# Changes to a minibinder for a Dermacentor F-box only protein 41-like target

The target is F-box only protein 41-like from Dermacentor, possibly a single domain of it.

Target sequence: MLGKCWPELQVLCIGGRNLTLASLCCILRSCVNLSSFEIDRGRDIDEGSAAVLAEAGLQRIQQLYLTHTVISPGAVMILHGGCPRLKNISVVLHRRDFDSSSAFSNFVAGFRALQQTAPFDTFVRLGFTDEQEYLAEEKK

Starting binder: MSPEEIYNKPRFIDLKKGILVIDIDDPEAFEEVIEELEELAKKSDPPLAKPISYLIALLRKILENQ

Co-folded model of the target and the binder:
């Protein structure tokens, strides 16, 4: 029953490896008053997924949190262009969220390149849960 | 919200503030949230109980679609 869920719901954090794009879209279309949305342990968000999520309801969201959920630089650009109310995206990851060391390195390089350009230097905030452990390991 | 706040976010329901935190990969935790919502609906007058029951139905539908 779309559009009939609890209209006062403003903040939703939902997570799970089995969480599908279709389920996320259903949530966004049903919970039209959400201002803050978090996806935890979600599937990678590419340009196609980003476009679908924007149309489903991310365009109404003010804050997006992606925890253990990888988003490509191209997808970030899609959300920036398609989600005028979105103030920023907070992304928090672990090295284990990547299939390989090369996938991790490519992501970091691409994401840093994106962040060097306005407005993406303030639109996207990236953090790593293992940053301190990673830095300690590199000193060896 | 800081990275630390994201990681330490409790499983929490605050119906007056419209806050809900759900994990569909943990069936026991999911059912605990549903049970709290069901108990709250029982204690609530119909204007609040109906939206809570609808939310429960939506959450169960999302779980079934996995």

All structures and binding changes described here are computed predictions, not measurements.

## Design 1: L20F and Q66K

Binder L20, in the first strand, forms backbone hydrogen bonds with target V11 and C13 and rests against L12. The binder's terminal Q66 touches target N18.

Together, the changes are predicted to destabilize the complex. No reliable binding pose emerges, so neither can be singled out, and the starting binder remains the current lead.

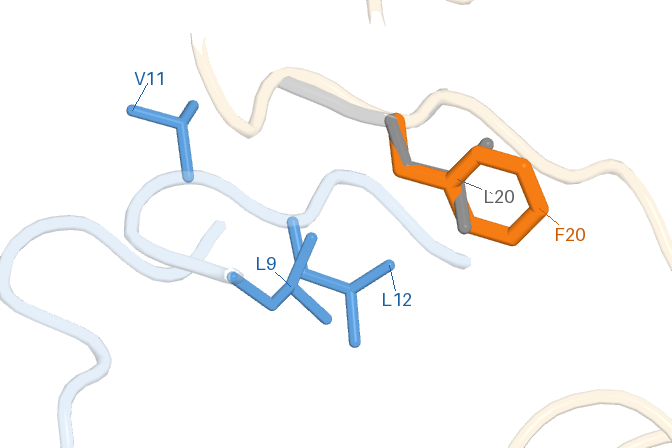
L20F is shown near target L9, V11 and L12, with the old side chain gray, the new one orange and target residues blue. The close-ups each come from a single predicted structure, whose polar contacts are dashed; the text goes by what most predictions agree on, which may be fewer bonds.

## Design 2: L58Y and K61R

Both changes fall in the binder's third helix, where L58 contacts target C5 and C26 and K61 has no steady partner.

This design is a poorer predicted binder and cannot be placed with confidence. A tyrosine ring may be too bulky for the space leucine fills, though K61R could contribute.

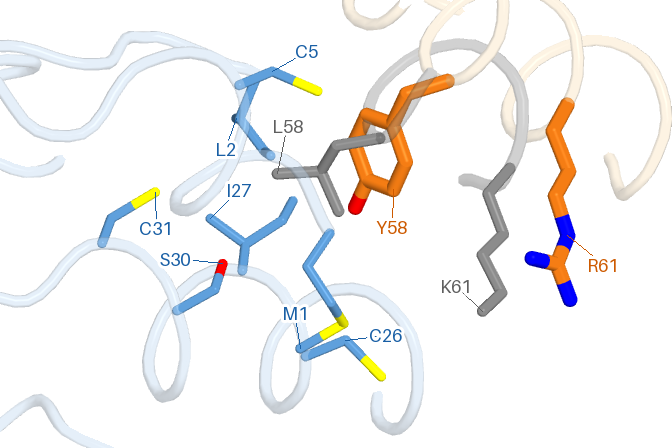
L58Y and K61R appear with target residues including C5, C26, I27 and S30.

## Design 3: Y7W, D25Q and Q66W

Y7, in the binder's first helix, lies against target T67 and H68. Binder loop residue D25 touches target G16 and hydrogen-bonds to the backbone of R17 and N18, while binder Q66 also meets N18.

The combination is expected to hurt. All three side chains grow, but without a dependable pose there is no telling which matters.

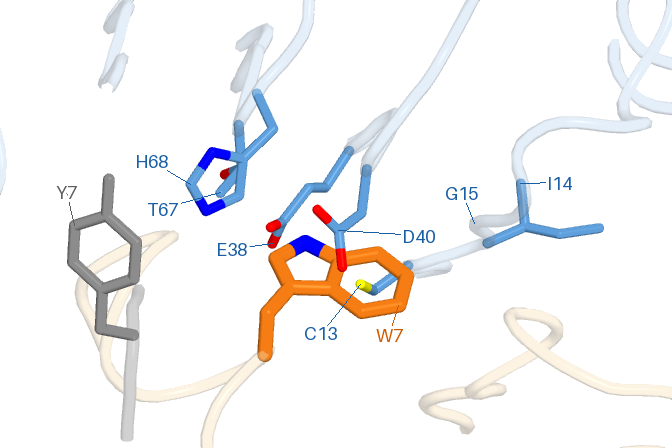
Y7W is laid onto the earlier design's pose, near target E38, D40, T67 and H68.

## Design 4: P3E and I6R

In the binder's first helix, P3 has no lasting target contact and I6 only grazes target E38.

Predicted binding is essentially unchanged, and the changes are not kept. Neither new side chain finds a steady partner, which probably explains why the charges are tolerated. Binder Y54 loses touch with target K4, as does binder Q66 with target N18.

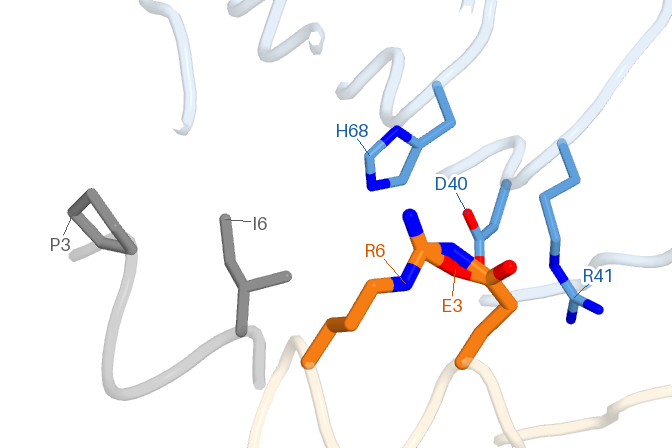
I6R and P3E are shown near target D40, R41 and H68, with the old binder laid onto the new pose.

## Design 5: I6R and P51L

I6R again replaces a residue that brushes target E38. P51, in the binder's third helix, sits against W6 and P7 in a loop near the target's N-terminus.

The result is a predicted loss, with no trustworthy pose. Because I6R is tolerated in design 4, P51L is the likelier cause; leucine may suit this loop poorly.

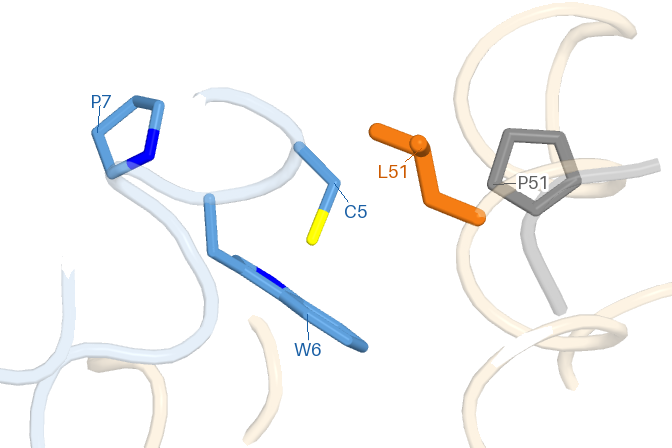
P51L is shown beside target C5, W6 and P7.

## Design 6: D23G and Q66R

D23 ends the binder's first strand and forms a salt bridge with target R41. Binder Q66 touches target N18.

These changes are expected to hurt, and the binder's placement becomes uncertain. Glycine cannot form the salt bridge and may loosen the strand, but its effect cannot be separated from that of Q66R.

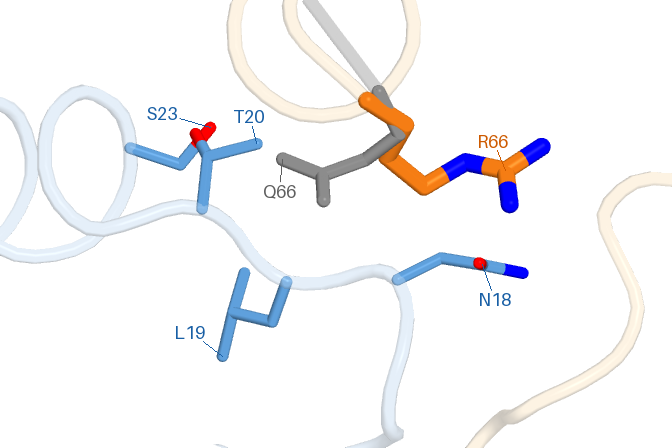
Q66R is shown with target N18, L19, T20 and S23.

## Design 7: M1E, L15I and L58F

Binder M1 has no steady contact. L15, in a binder loop, leans on target W6, and binder L58 meets target C5 and C26.

The design is a poorer predicted binder, without a credible pose. As in design 2, a ring at position 58 accompanies a loss, though the other changes confound the comparison.

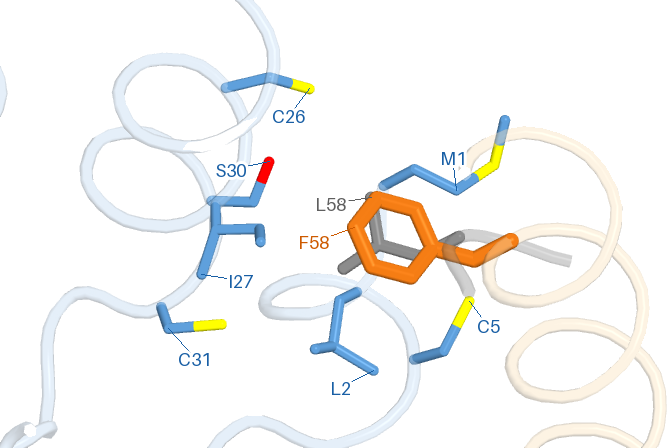
L58F appears among target residues including C5, C26, I27 and S30.

## Design 8: I24L and P51H

I24, just past the binder's first strand, nestles against target I14, G16 and L19 and shares a backbone hydrogen bond with G15. Binder P51 rests on target W6 and P7.

The pair is predicted to stabilize the complex greatly, and this design becomes the current lead. L24 keeps the backbone bond and contacts target I14, G15 and L19. H51 hydrogen-bonds to the backbone of target K4, touches C5 and P7, and forms a backbone-to-backbone bond with W6.

Replacing proline frees a backbone NH, but leucine does that too in design 5, so histidine's polar ring may be what suits this loop. Neither change is tested alone, and they share the credit.

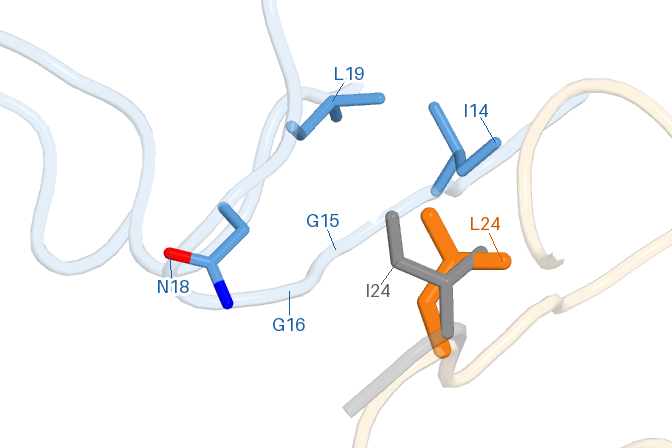
I24L is shown with target I14, G15, G16, N18 and L19.

## Design 9: I22V, A29L and L48M

Binder I22 pairs through its backbone with target C13 and G15 and touches I14. A29, in the binder's second helix, has no steady partner, while L48, in the third, contacts target P7.

A predicted gain makes this the current lead. V22 preserves the strand contacts, L29 still has none, and M48 reaches target W6 as well as P7. Binder K9 also comes against target E38. Flexible methionine may cover the tryptophan better, although the gain belongs to the set of changes.

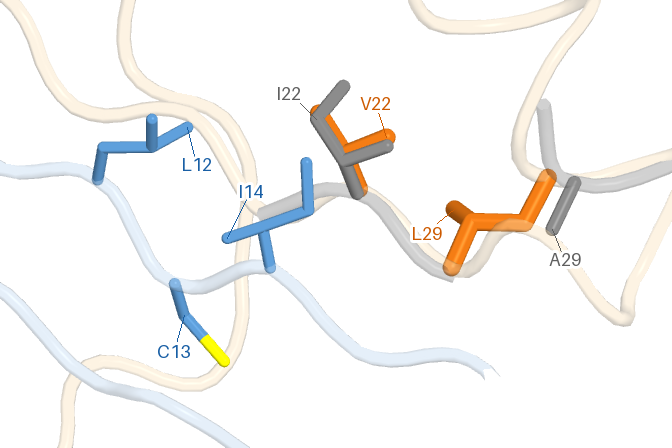
I22V and A29L are shown with target L12, C13 and I14.

## Design 10: I19V and L40Y

I19, in the binder's first strand, touches target V11. L40, in its second helix, touches target W6.

Predicted binding holds level, and the current lead stays. V19 and Y40 keep the same partners, suggesting some latitude in size as long as a nonpolar surface remains. Binder K9 moves from target E38 to C13.

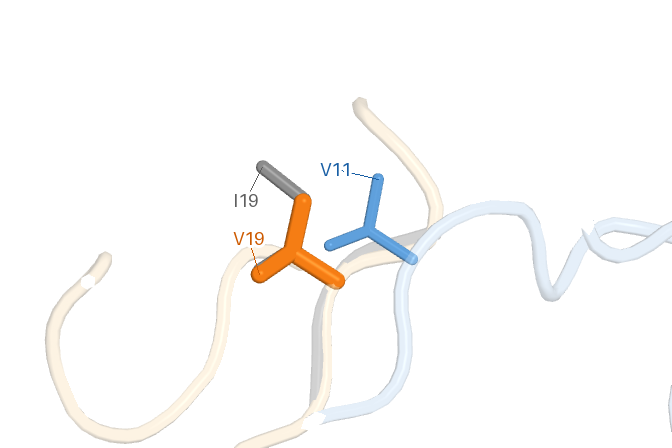
I19V is shown next to target V11.

## Design 11: Y54E and I62Y

In the binder's third helix, Y54 lies against target K4, C5 and S30 and hydrogen-bonds to S30. Farther along, I62 meets the target helix at S23 and I27.

A large predicted loss follows, and the pose shifts. E54 merely skims target C5, and Y62 retains only I27. Binder L24 loses target I14, and binder D23 comes close to the like-charged target D40. Removing a broad contact at 54 and adding bulk at 62 could each unseat the helix.

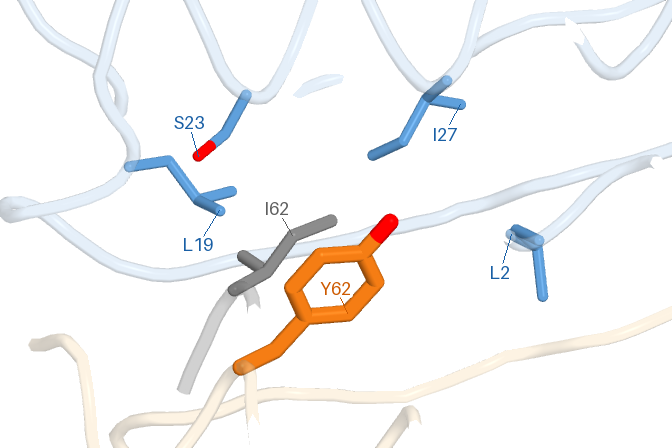
I62Y is shown with target L2, L19, S23 and I27.

## Design 12: M1R, I6D and I62Y

In the current lead, binder M1 has no steady partner, I6 touches target R125, and I62 contacts target S23 and I27.

The changes are expected to hurt badly, and no convincing pose remains. I62Y is common to this design and the previous one, which suggests crowding against the target helix without proving it.

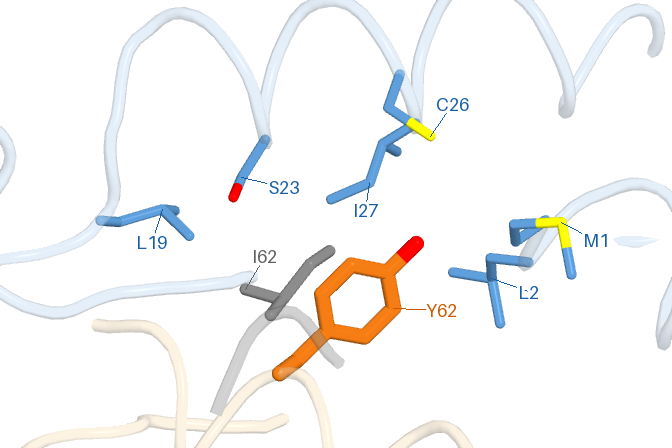
I62Y appears near target residues including L19, S23, C26 and I27.

## Design 13: L15F and L58F

Binder L15 rests on target W6, while binder L58 now sits against target C26 and I27.

This is a far poorer predicted binder, with no reliable placement. Every design with a ring at 58 fares worse, consistent with limited room there, but phenylalanine at 15 might also crowd W6.

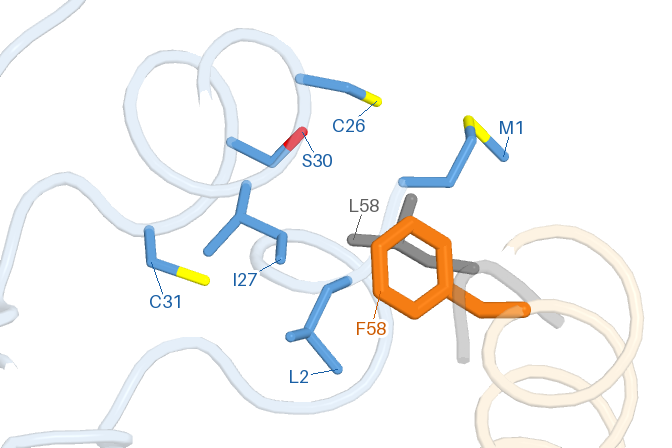
L58F is shown among target residues including C26, I27, S30 and C31.

## Design 14: P47R and I62V

Both positions are in the binder's third helix. P47 makes no steady target contact, and I62 touches target S23 and I27.

The changes are predicted to stabilize the complex, making this the current lead. R47 has no steady partner and V62 keeps both of isoleucine's, so the contacts do not explain the gain. A compact residue fitting at 62 would agree with the tyrosine results, but replacing the proline could matter as much.

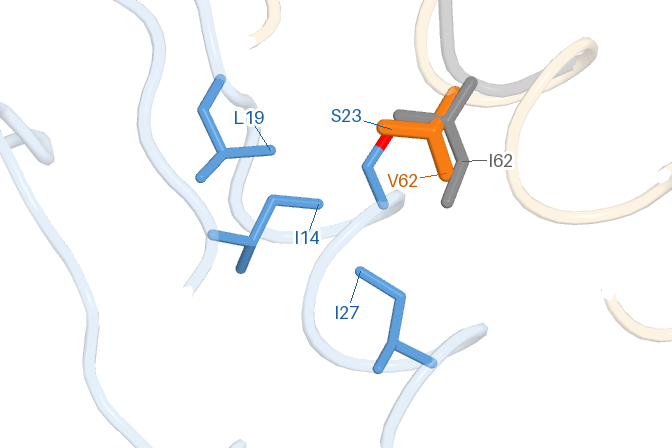
I62V is shown with target I14, L19, S23 and I27.

## Design 15: L15V and K16G

In the loop before the binder's first strand, L15 contacts target W6 and K16 has no regular partner.

The pair is expected to hurt. V15 still touches W6 and G16 touches nothing steadily, so the contacts offer no clear cause. Valine may cover the tryptophan less fully, or glycine may make the loop too flexible.

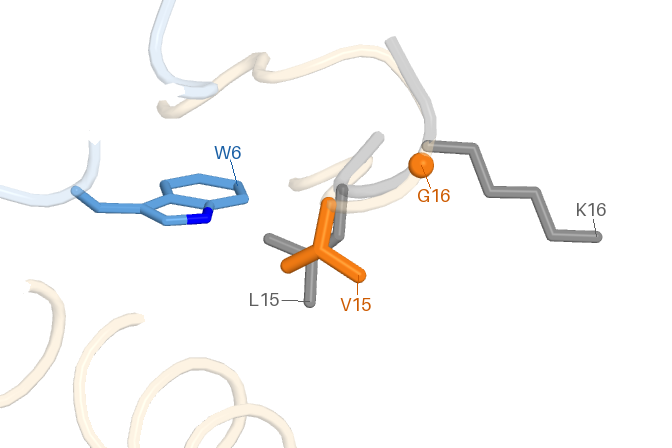
L15V and K16G are shown near target W6.

## Design 16: Y7R and L40E

Binder Y7 now only brushes target V92 and T129. Binder L40 lies against target W6.

The complex is predicted to be strongly destabilized. R7 forms salt bridges with target E38 and D40 but comes close to the positive R41, and binder E40 loses W6. Binder K9 loses its own salt bridge to target E38, and binder I6 leaves target V92. The new ion pairs seem to displace existing contacts, while glutamate is a poor match for a tryptophan face.

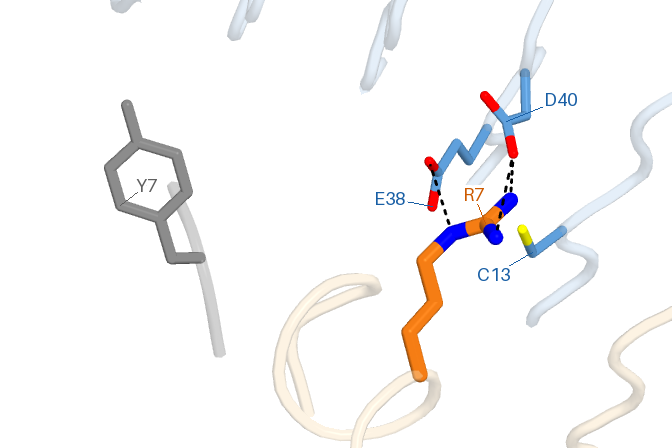
Y7R is shown near target C13, E38 and D40, with the old binder laid onto the new pose.

## Design 17: Y7R and S44A

Y7R again replaces the binder's light contact with target V92 and T129. S44, in a binder loop, has no steady target contact.

The outcome is a large predicted loss with a shifted pose. R7 lies against target C13, E38 and Y65 and forms a salt bridge with E38; A44 has no partner. The binder again loses its K9 salt bridge and its I6 contact with target V92. Arginine may compete with K9, though S44A could also contribute.

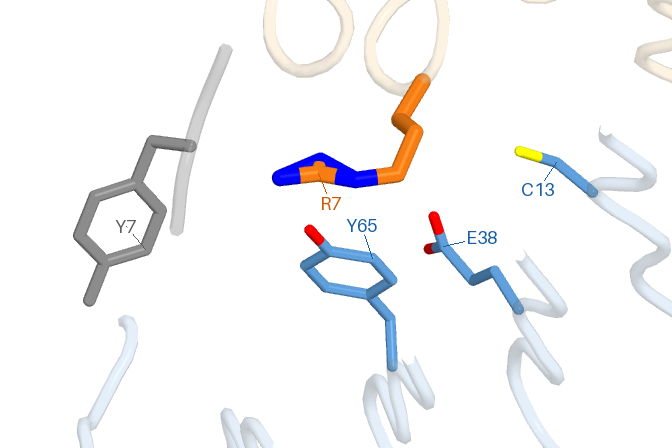
Y7R is shown by target C13, E38 and Y65, with the old binder laid onto the new pose.

## Design 18: L40E and S44A

These changes replace binder L40, which touches target W6, and binder S44, which has no steady partner.

The design is a much poorer predicted binder. Neither new residue holds a target contact, and binder I6 loses target V92. Uncovering W6 is a plausible cause, especially as tyrosine at 40 keeps that contact and is tolerated. Still, designs 16 to 18 test three changes in every pairing, so no single one accounts for all the losses.

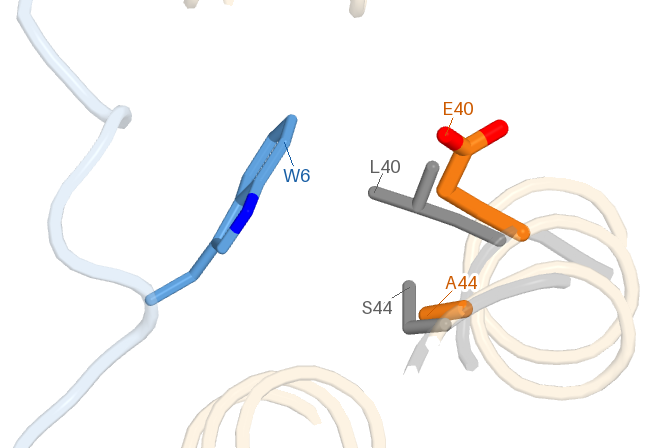
L40E and S44A are shown with target W6.

## Design 19: M1P and Y7R

Binder M1 makes glancing contact with target R125, as binder Y7 does with target V92 and T129.

A predicted loss results. Neither P1 nor R7 finds a steady partner, yet the binder's K9 salt bridge and I6 contact disappear again. Arginine at 7 may therefore disturb the first helix's placement even without engaging target E38.

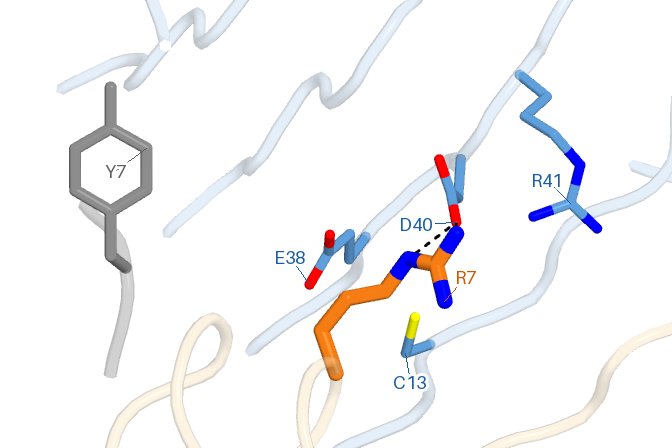
Y7R is shown near target C13, E38, D40 and R41, with the old binder laid onto the new pose.

## The best design and what the target favors

Design 14 is the best overall, a far better predicted binder than the start, with a confidently modelled interface. It carries I22V, I24L, A29L, P47R, L48M, P51H and I62V.

Final binder: MSPEEIYNKPRFIDLKKGILVVDLDDPELFEEVIEELEELAKKSDPRMAKHISYLIALLRKVLENQ

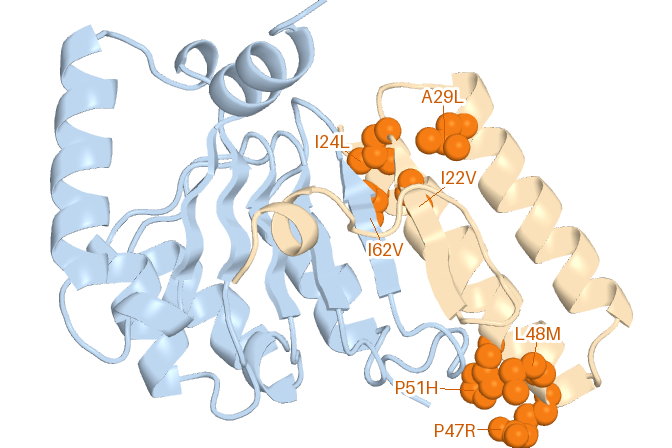
The whole final complex is shown with the target pale blue, the binder pale orange and side chains that differ from the start as orange spheres.

The predictions favor a binder whose residues 18 to 24 run alongside target Q10 to G15, joined by backbone hydrogen bonds. Aliphatic side chains suit binder positions 19 to 22, with leucine at 24 against target I14 and L19. The best design also holds target R41 with binder D23 and D25, and target E38 with binder K9.

Around target W6, they favor nonpolar cover from binder L15, L37, L40, M48, I52 and L55, with histidine at 51 bonding to the target loop's backbone. Along the rest of the third helix, they favor Y54 against target K4 and C5, leucine at 58 against C26 and I27, and a compact valine at 62 against S23 and I27.

The predictions weigh against rings at binder positions 58 and 62, glutamate at 40 or 54, leucine at 51, arginine at 7 despite the salt bridges it can form, and shortening L15 while putting glycine beside it. Since every design combines changes, these preferences are inferences, firmest where the same change recurs with different partners.